An arginine stands out at this site on TraW, a protein from Escherichia coli. It sits in a loop, where the starting nanobody surrounds it with acidic and aromatic side chains.

Target sequence: ADLGTWGDLWPVKEPDMLTVIMQRLTALEQSGEMGRKMDAFKERVIRNSLRPPAVPGIGRTEKYGSRLFDPSVRLAADIRDNEGRVFARQGEVMNPLQYVPFNQTLYFINGDDPAQVAWMKRQTPPTLESKIILVQGSIPEMQKSLDSRVYFDQNGVLCQRLGIDQVPARVSAVPGDRFLKVEFIPAEEGRK

Starting nanobody: EVQLLESGGGEVQPGGSLRLSCAASGFTISSLRMSWYRQAPGKQREWVSEIYIIGYTSYAESVKGRFTISRDNAKNTLYLQMSSLRAEDTAVYYCAKEWSPGSPFGLEHWGQGTLVTVKP

Predicted starting complex, target first:
């Protein structure tokens, strides 16, 4: 855009009003009131991004349990291949495990629970890739403590989808390409 | 559809500087956490630096004070400014779109990598 053209659009209609507005904004900046309010807002946004709100409704795993989880989905739209041909139609139920292997292990923990952090440190994933997912805690602090990449289940979307209501929990593949296994594992004593 | 293309690698003397770029397409880099990783021959891939949606940055201890991650949202490009380079910084450097938990089948994405060689 032409900056000179923008200037021409304004001088005739509103020169005194813009001057007053700019003077008031400048006074607020000079007083520091606008800056202080913006700094407080920025700090709150930063804090909530690094330590998101805890996922509600997640308890502590007290007894070992496991179940199978069917990851099938009903398609909301046609899926087409790279030549535009319909691969699968809207309304079909498809299991992603028939098309994409699940080659990782997901761990869900409460990062503010020292027993769960110690439990996570003791894990030896059976897969090359694994993910550590917090339902509570600080992401950068847990990355430092665990010497690993850490993620957060913001708004509990993964837990809700997987039916996880207690942690620690572990999600892994099982033979047969039909199900994921969801395990609930107590943190404090013996592996079960 | 998601593509990440690193550039800016090359040979440099110890103590030298390089700036790596990662041009992204198929997504907006400011909408999720972005990272740089590196992999030296015969070693596992190691995390180097990250930038959060809100612009907060953090670094591996081995590069802290020497490397700076940044982004230009208008160009959809991630950068890694490297200075005071050492022989142990020799590696292929990868730009990464971090895994975003919304599905157990979600994927992180990696670029092809760009080679940085610090000559003895």

That arginine is target Arg149. Numbering is sequential along each chain and follows no antibody scheme. All structures and outcomes here are computed predictions, with nothing measured in a lab. Each design edits the template, meaning the best binder so far.

## Design 1

What happens with Phe105 to Tyr in CDR3, where the binder's ring nestles among target Pro71, Pro96, Leu97, Phe102 and Leu180?

Prediction: The effect is negative. Tyrosine keeps the prolines and Phe102 but loses both leucines, suggesting that a hydroxyl suits this greasy pocket poorly.

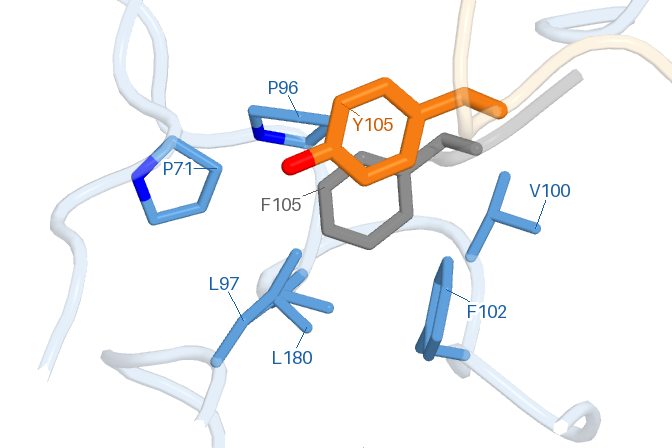
Phe105 to Tyr, with the old side chain gray, the new one orange, and target residues including Pro71, Pro96 and Phe102 blue. Dashes in these pictures mark polar contacts in a single prediction; the text goes by what most predictions agree on, which may be fewer bonds.

## Design 2

Binder Trp99 lies against target Leu106, Lys131, Ile133, Tyr151 and Leu158, Pro104 touches target Phe102 and nearby leucines, and Glu108 pairs with target Lys131. What of Trp99 to Tyr, Pro104 to Tyr and Glu108 to Gln?

Prediction: This scores far below the template. No reliable pose emerges, and no single edit can be blamed.

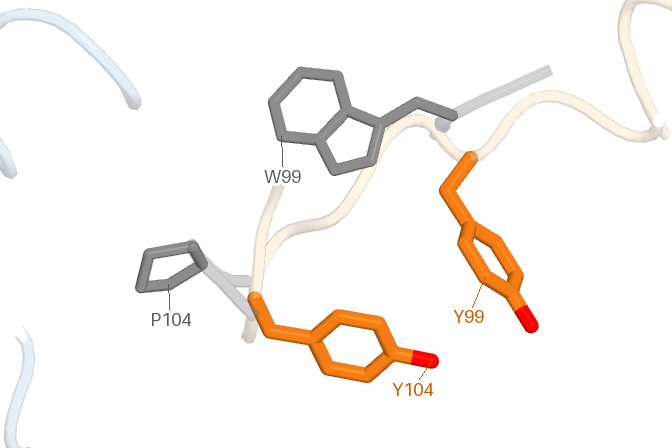
Pro104 to Tyr and Trp99 to Tyr, with the old binder overlaid on the new pose.

## Design 3

Binder Ile54 touches target Ile46 and Ser49, Pro101 meets target Leu158, and Phe105 fills its pocket. How do Ile54 to Val, Pro101 to Asn and Phe105 to Leu fare?

Prediction: The effect is strongly negative, and the binder's placement becomes uncertain. Trimming several nonpolar contacts at once may be the cause.

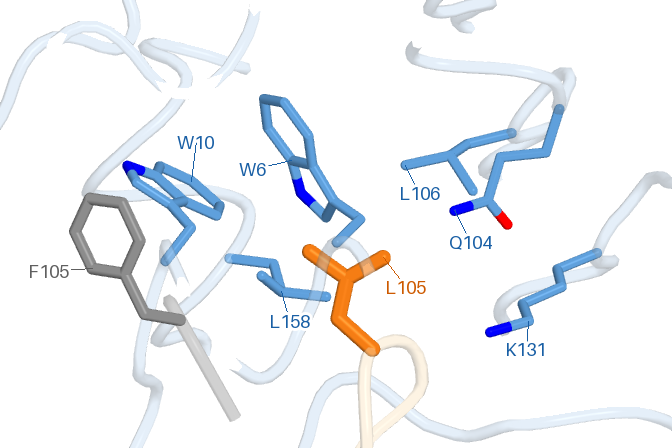
Phe105 to Leu, overlaid near target Trp6, Trp10 and Leu106.

## Design 4

Binder Tyr52 and Tyr56 share target Leu50, with Tyr52 also reaching Ile139, while Trp99 covers the target's Ile133 patch. What follows from Tyr52 to Trp, Tyr56 to Phe and Trp99 to Glu?

Prediction: The design falls far below the template. It docks differently, with Trp52 on target Leu18 and Leu50, Phe56 on target Ile46, and Glu99 on target Thr5. Plausibly, a carboxylate cannot replace the broad indole surface.

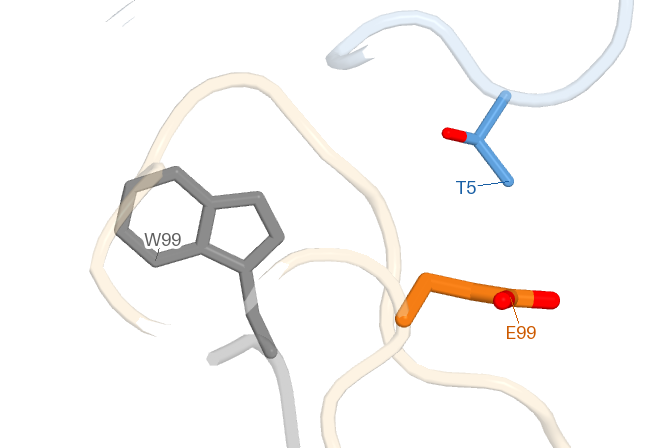
Trp99 to Glu, overlaid beside target Thr5.

## Design 5

What if Ile54 to Val, Phe105 to Leu and Glu108 to Asp shrink the side chains that meet target Ile46, Phe102 and Lys131, respectively?

Prediction: A large negative effect results. Shorter side chains might miss their partners, but there is no dependable pose to confirm that.

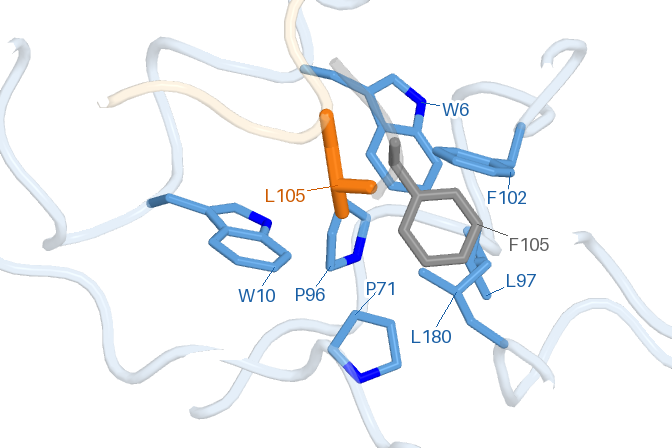
Phe105 to Leu among target Pro71, Pro96 and Phe102.

## Design 6

Binder Glu98 forms a salt bridge with target Arg149 and a hydrogen bond with Tyr151, while Trp99 and Pro101 share target Leu158. What do Glu98 to Asp, Trp99 to Asp and Pro101 to Asn do?

Prediction: Together they score far below the template, leaving the docking unresolved. Lost nonpolar surface in CDR3 may contribute.

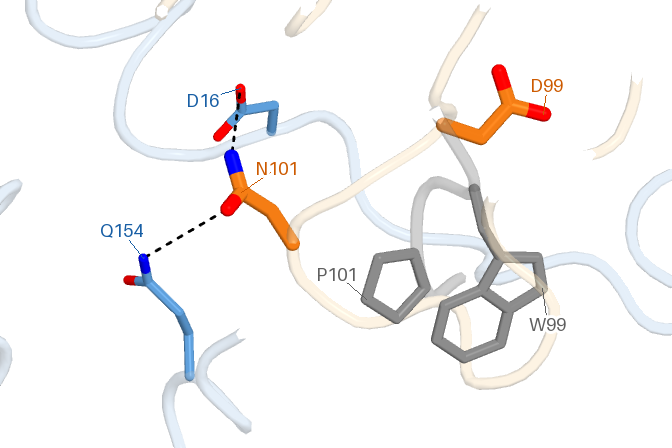
Trp99 to Asp and Pro101 to Asn, overlaid near target Asp16 and Gln154.

## Design 7

How about Ile54 to Val, Trp99 to Asp and Phe105 to Leu, at the binder's contacts with target Ile46, Ile133 and Phe102, respectively?

Prediction: The effect is heavily negative. No convincing arrangement appears, perhaps because separate hydrophobic anchors are altered together.

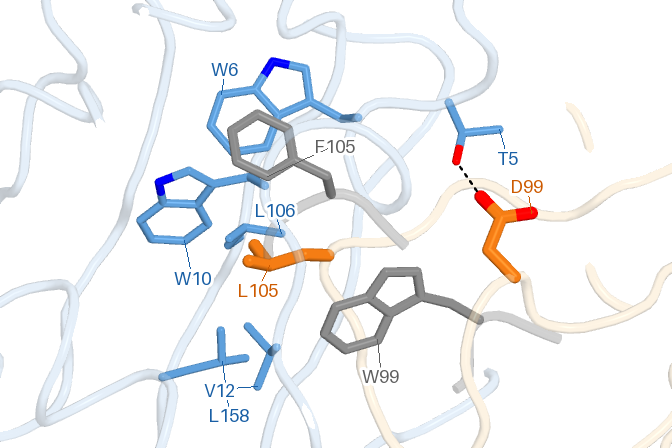
Phe105 to Leu and Trp99 to Asp, overlaid near target Trp6, Trp10 and Leu158.

## Design 8

What does Tyr52 to Leu do alone, replacing the CDR2 ring that rests on target Leu50 and Ile139?

Prediction: It scores far below the template. Leucine meets target Trp10 instead, the binder shifts, and its Tyr37 loses a hydrogen bond to target Arg149. A flat ring probably spans these helical residues better than a branched chain.

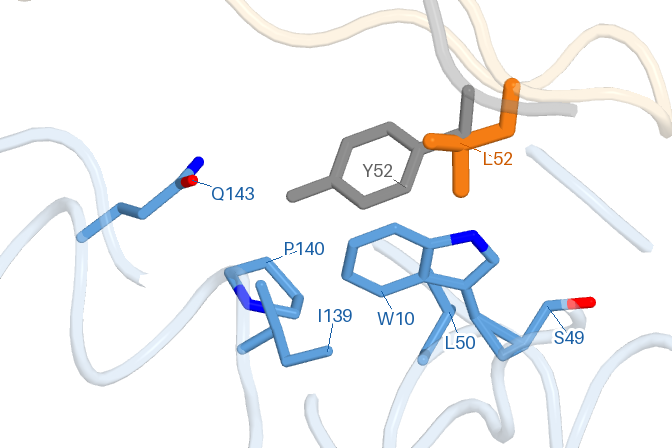
Tyr52 to Leu with target Trp10, Leu50 and Ile139.

## Design 9

Binder Arg33 and Glu50 hydrogen-bond to target Gln143. Glu50 also pairs with target Arg149, which binder Ser35 grazes, and Pro104 touches target Phe102. What comes of Arg33 to Tyr, Ser35 to Gln, Glu50 to Asn and Pro104 to Tyr?

Prediction: The effect is strongly negative, with no trustworthy pose. Disruption of the polar network around Arg149 is one possible reason.

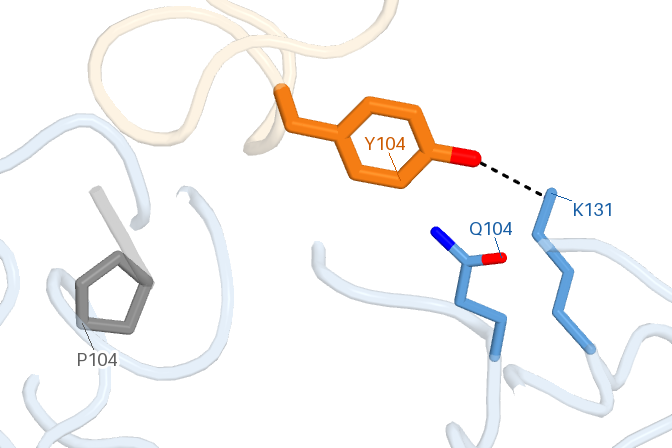
Pro104 to Tyr, overlaid near target Gln104 and Lys131.

## Design 10

The backbone of binder Gly102 hydrogen-bonds to target Arg161. What happens with Gly102 to Asp?

Prediction: The effect is slightly positive, and this becomes the template. Asp102 makes a backbone hydrogen bond with target Val12 and lies against target Glu14. The added contact may narrowly outweigh repulsion between the acids.

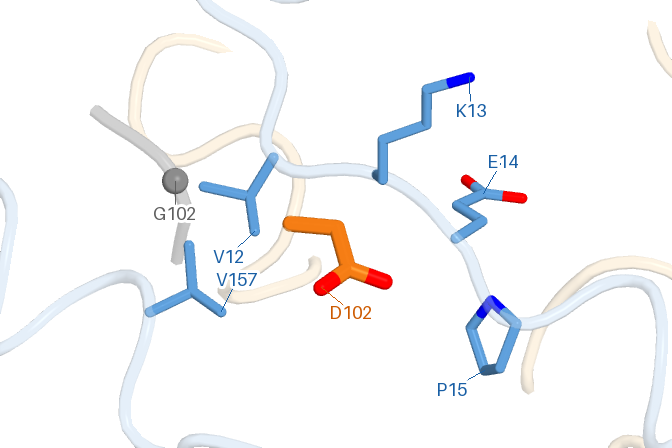
Gly102 to Asp beside target Val12 and Glu14.

## Design 11

Binder Phe105 now touches target Trp10, Pro71, Pro96, Leu97 and Phe102. How does Phe105 to Leu fare by itself?

Prediction: It scores below the template. Leucine loses Pro71 and Leu97, so it probably fills the pocket less completely in this pose.

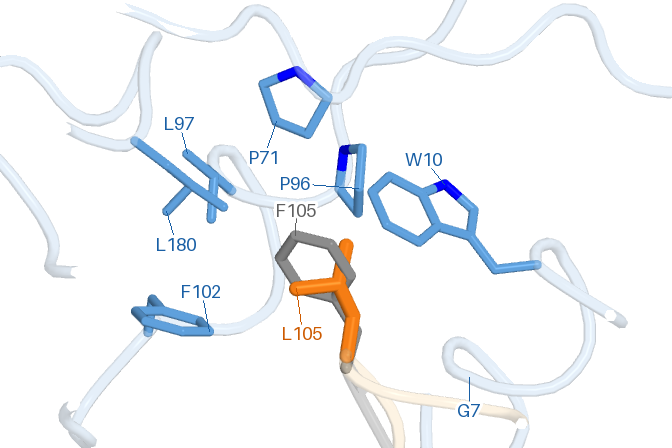
Phe105 to Leu among target Trp10, Pro71, Leu97 and Phe102.

## Design 12

Binder Ile54 sits by target Ile46, Glu98 by target Arg149, Trp99 by target Ile133, and Phe105 in its pocket. What of Ile54 to Val, Glu98 to Asp, Trp99 to Asp and Phe105 to Leu?

Prediction: The effect is large and negative. In a shifted pose, Asp98 still pairs with Arg149, but binder Glu50 no longer does. Asp99 makes almost no contact, and Leu105 moves toward target Trp6 and Val12. Vacating the hydrophobic patches is likely costly.

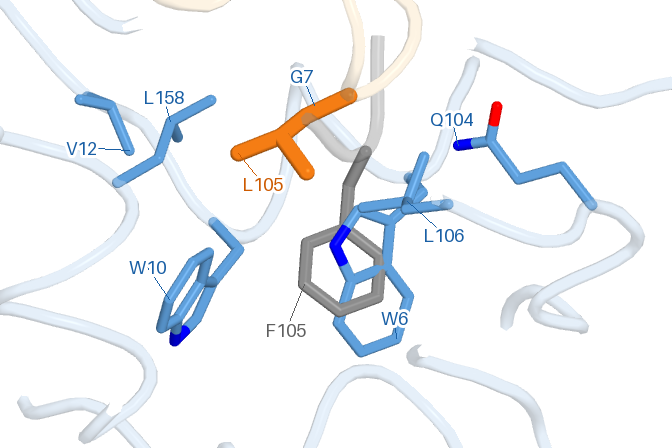
Phe105 to Leu near target Trp6, Trp10 and Val12.

## Design 13

Binder Pro101 now rests on target Tyr151, whereas Leu32 and Ser58 of the binder have no lasting target partner. What do Leu32 to Tyr, Ser58 to Val and Pro101 to Asn bring?

Prediction: The design scores above the template, and all three edits carry forward. Asn101 hydrogen-bonds to target Asp153 and the backbone of Gln154, while Tyr32 and Val58 make no steady contact. The amide's fit to this polar loop is a plausible explanation, though no design isolates it.

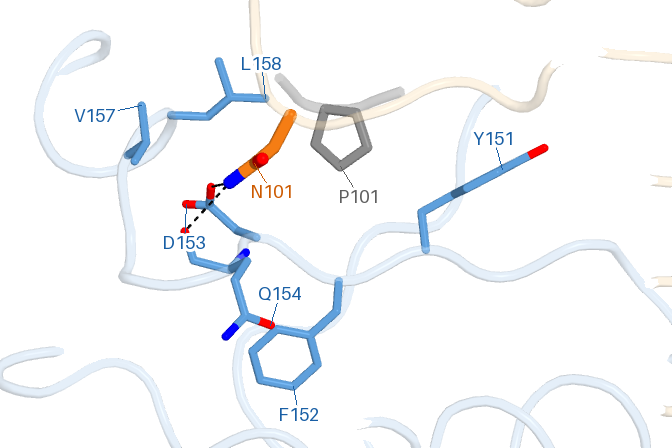
Pro101 to Asn beside target Tyr151, Asp153 and Gln154.

## Design 14

Binder Ile54 now touches target Val45, Ile46 and Ser49, Asn101 bonds to target Asp153, and the Asp102 backbone bonds to target Arg161. What about Ile54 to Val, Asn101 to Pro and Asp102 to Asn?

Prediction: The effect is negative. Val54 meets target Met22 and Ile46, Asn102 adds target Val12, and Pro101 keeps only target Leu158. Proline cannot supply the amide's hydrogen bonds, which may explain part of the drop.

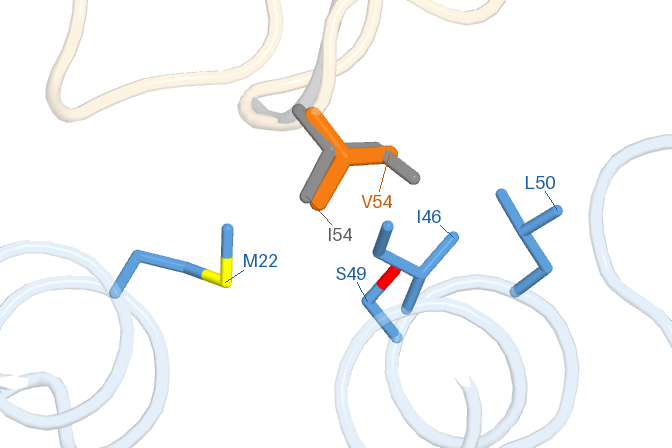
Ile54 to Val, overlaid near target Met22, Ile46 and Ser49.

## Design 15

Binder Glu108 pairs with target Lys131 but lies near the like-charged target Glu129. Ile54 still meets the target's Ile46 helix, and Phe105 its pocket. How do Ile54 to Val, Phe105 to Leu and Glu108 to Arg fare?

Prediction: They score far below the template. Arginine could in principle pair with Glu129, but the placement is too uncertain for contacts to explain the result.

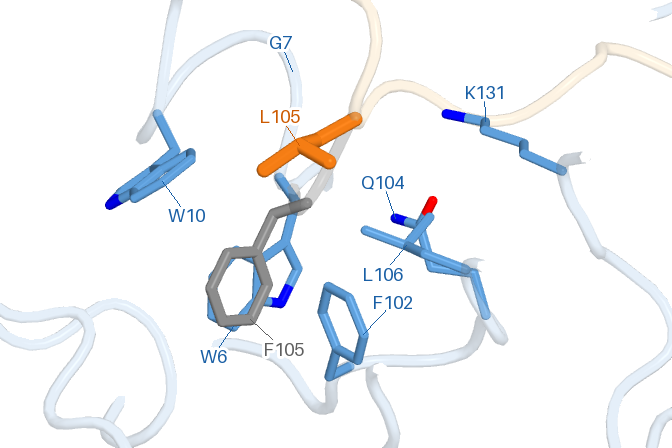
Phe105 to Leu near target Trp10, Phe102 and Gln104.

## Design 16

What does Trp99 to Asp do alone, where the indole covers target Lys131, Ile133, Tyr151 and Leu158?

Prediction: Its effect is strongly negative. Asp99 finds no stable partner and the binder shifts, which suggests that the large nonpolar ring anchors this template.

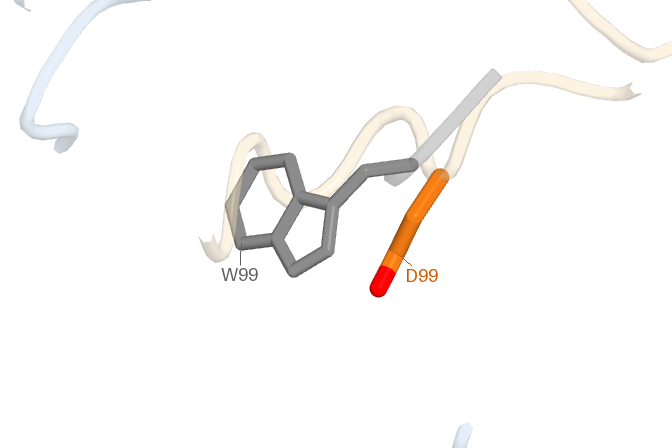
Trp99 to Asp, with the old binder overlaid on the new pose.

## Design 17

Binder Tyr52 spans target Leu50 and Ile139, Trp99 covers the target's Ile133 patch, and Asn101 and Asp102 bond to target Asp153 and Arg161. What results from Tyr52 to Phe, Trp99 to Asp, Asn101 to Pro and Asp102 to Gly?

Prediction: The effect is about neutral, so the template stays. The pose shifts, Phe52 adds target Pro140, and binder Ser31 and Tyr32 reach the target's N-terminal stretch. Asp99 again lacks a partner, Pro101 only grazes target Leu158, and Gly102 keeps the backbone bond. The accompanying edits apparently offset the missing tryptophan, though which one matters is unclear.

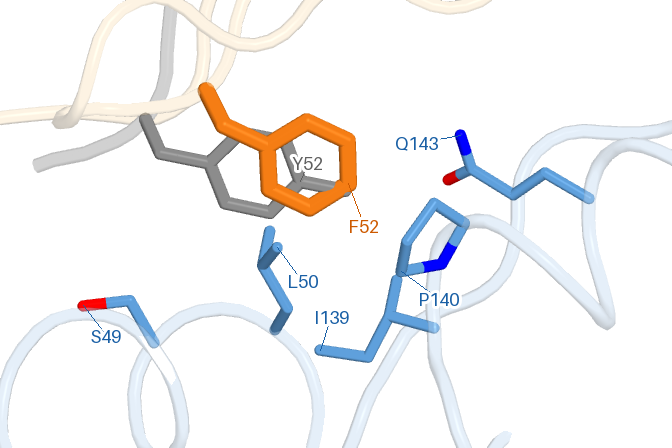
Tyr52 to Phe with target Leu50, Ile139 and Pro140.

## Design 18

What if Tyr52 to Phe, Ile54 to Val, Phe105 to Leu and Glu108 to Arg come together, at the contacts with target Leu50, Ile46, Phe102 and Lys131, respectively?

Prediction: This scores slightly above the template and replaces it. The pose shifts, yet Phe52 and Val54 keep their predecessors' partners. Leu105 retains Phe102 and bonds through its backbone to target Gln104, while Arg108 forms a salt bridge with target Glu129. Only Tyr52 to Phe separates this from design 15, so removing that hydroxyl makes the difference in this background. Its unchanged contacts do not show why.

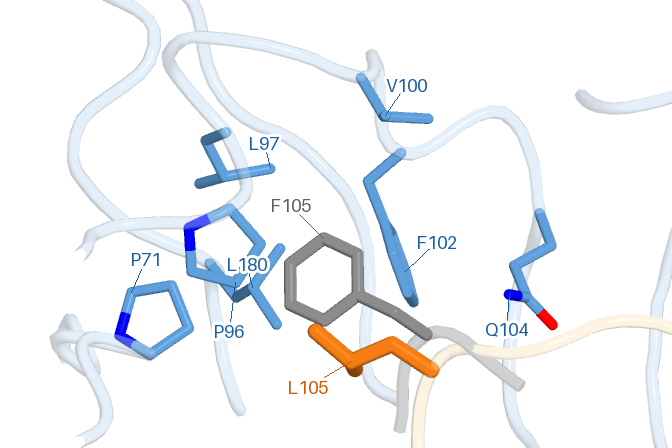
Phe105 to Leu with target Pro71, Phe102 and Gln104.

## What does TraW want from a binder?

Design 18 is the best overall, scoring far above the start with a confidently predicted interface. It carries Leu32 to Tyr, Tyr52 to Phe, Ile54 to Val, Ser58 to Val, Pro101 to Asn, Gly102 to Asp, Phe105 to Leu and Glu108 to Arg.

Final sequence: EVQLLESGGGEVQPGGSLRLSCAASGFTISSYRMSWYRQAPGKQREWVSEIFIVGYTVYAESVKGRFTISRDNAKNTLYLQMSSLRAEDTAVYYCAKEWSNDSPLGLRHWGQGTLVTVKP

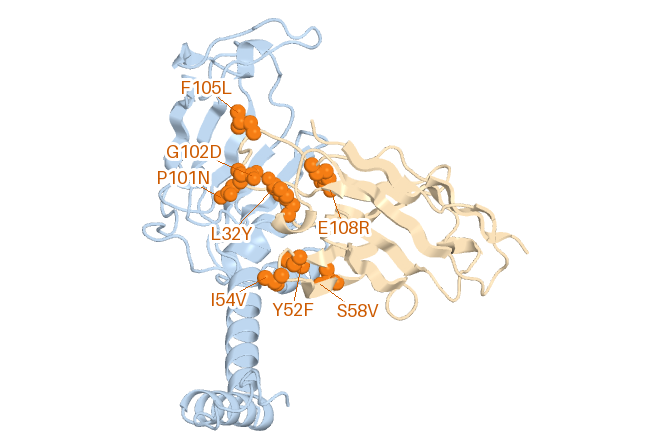
The final complex, with the target pale blue, the binder pale orange and the changed side chains as orange spheres.

The predictions favor hydrophobic anchors around a polar center. Binder position 52 suits a flat ring, particularly phenylalanine, against target Leu50 and Ile139, and position 99 suits tryptophan over target Ile133 and Tyr151. Every template keeps binder Arg33, Trp47, Glu50 and Glu98 around target Gln143, Arg149 and Tyr151. An amide at binder 101 complements target Asp153, and arginine at binder 108 can pair with target Glu129, though each gains only alongside other edits. Aspartate at binder 102 offers a slight benefit.

On the binder, the predictions disfavor leucine at 52, tyrosine at 105 and, in nearly every setting, an acid at 99. Leucine at 105 scores below phenylalanine as a lone edit, and its pairing with Val54 is tolerated only in the design that also has Phe52.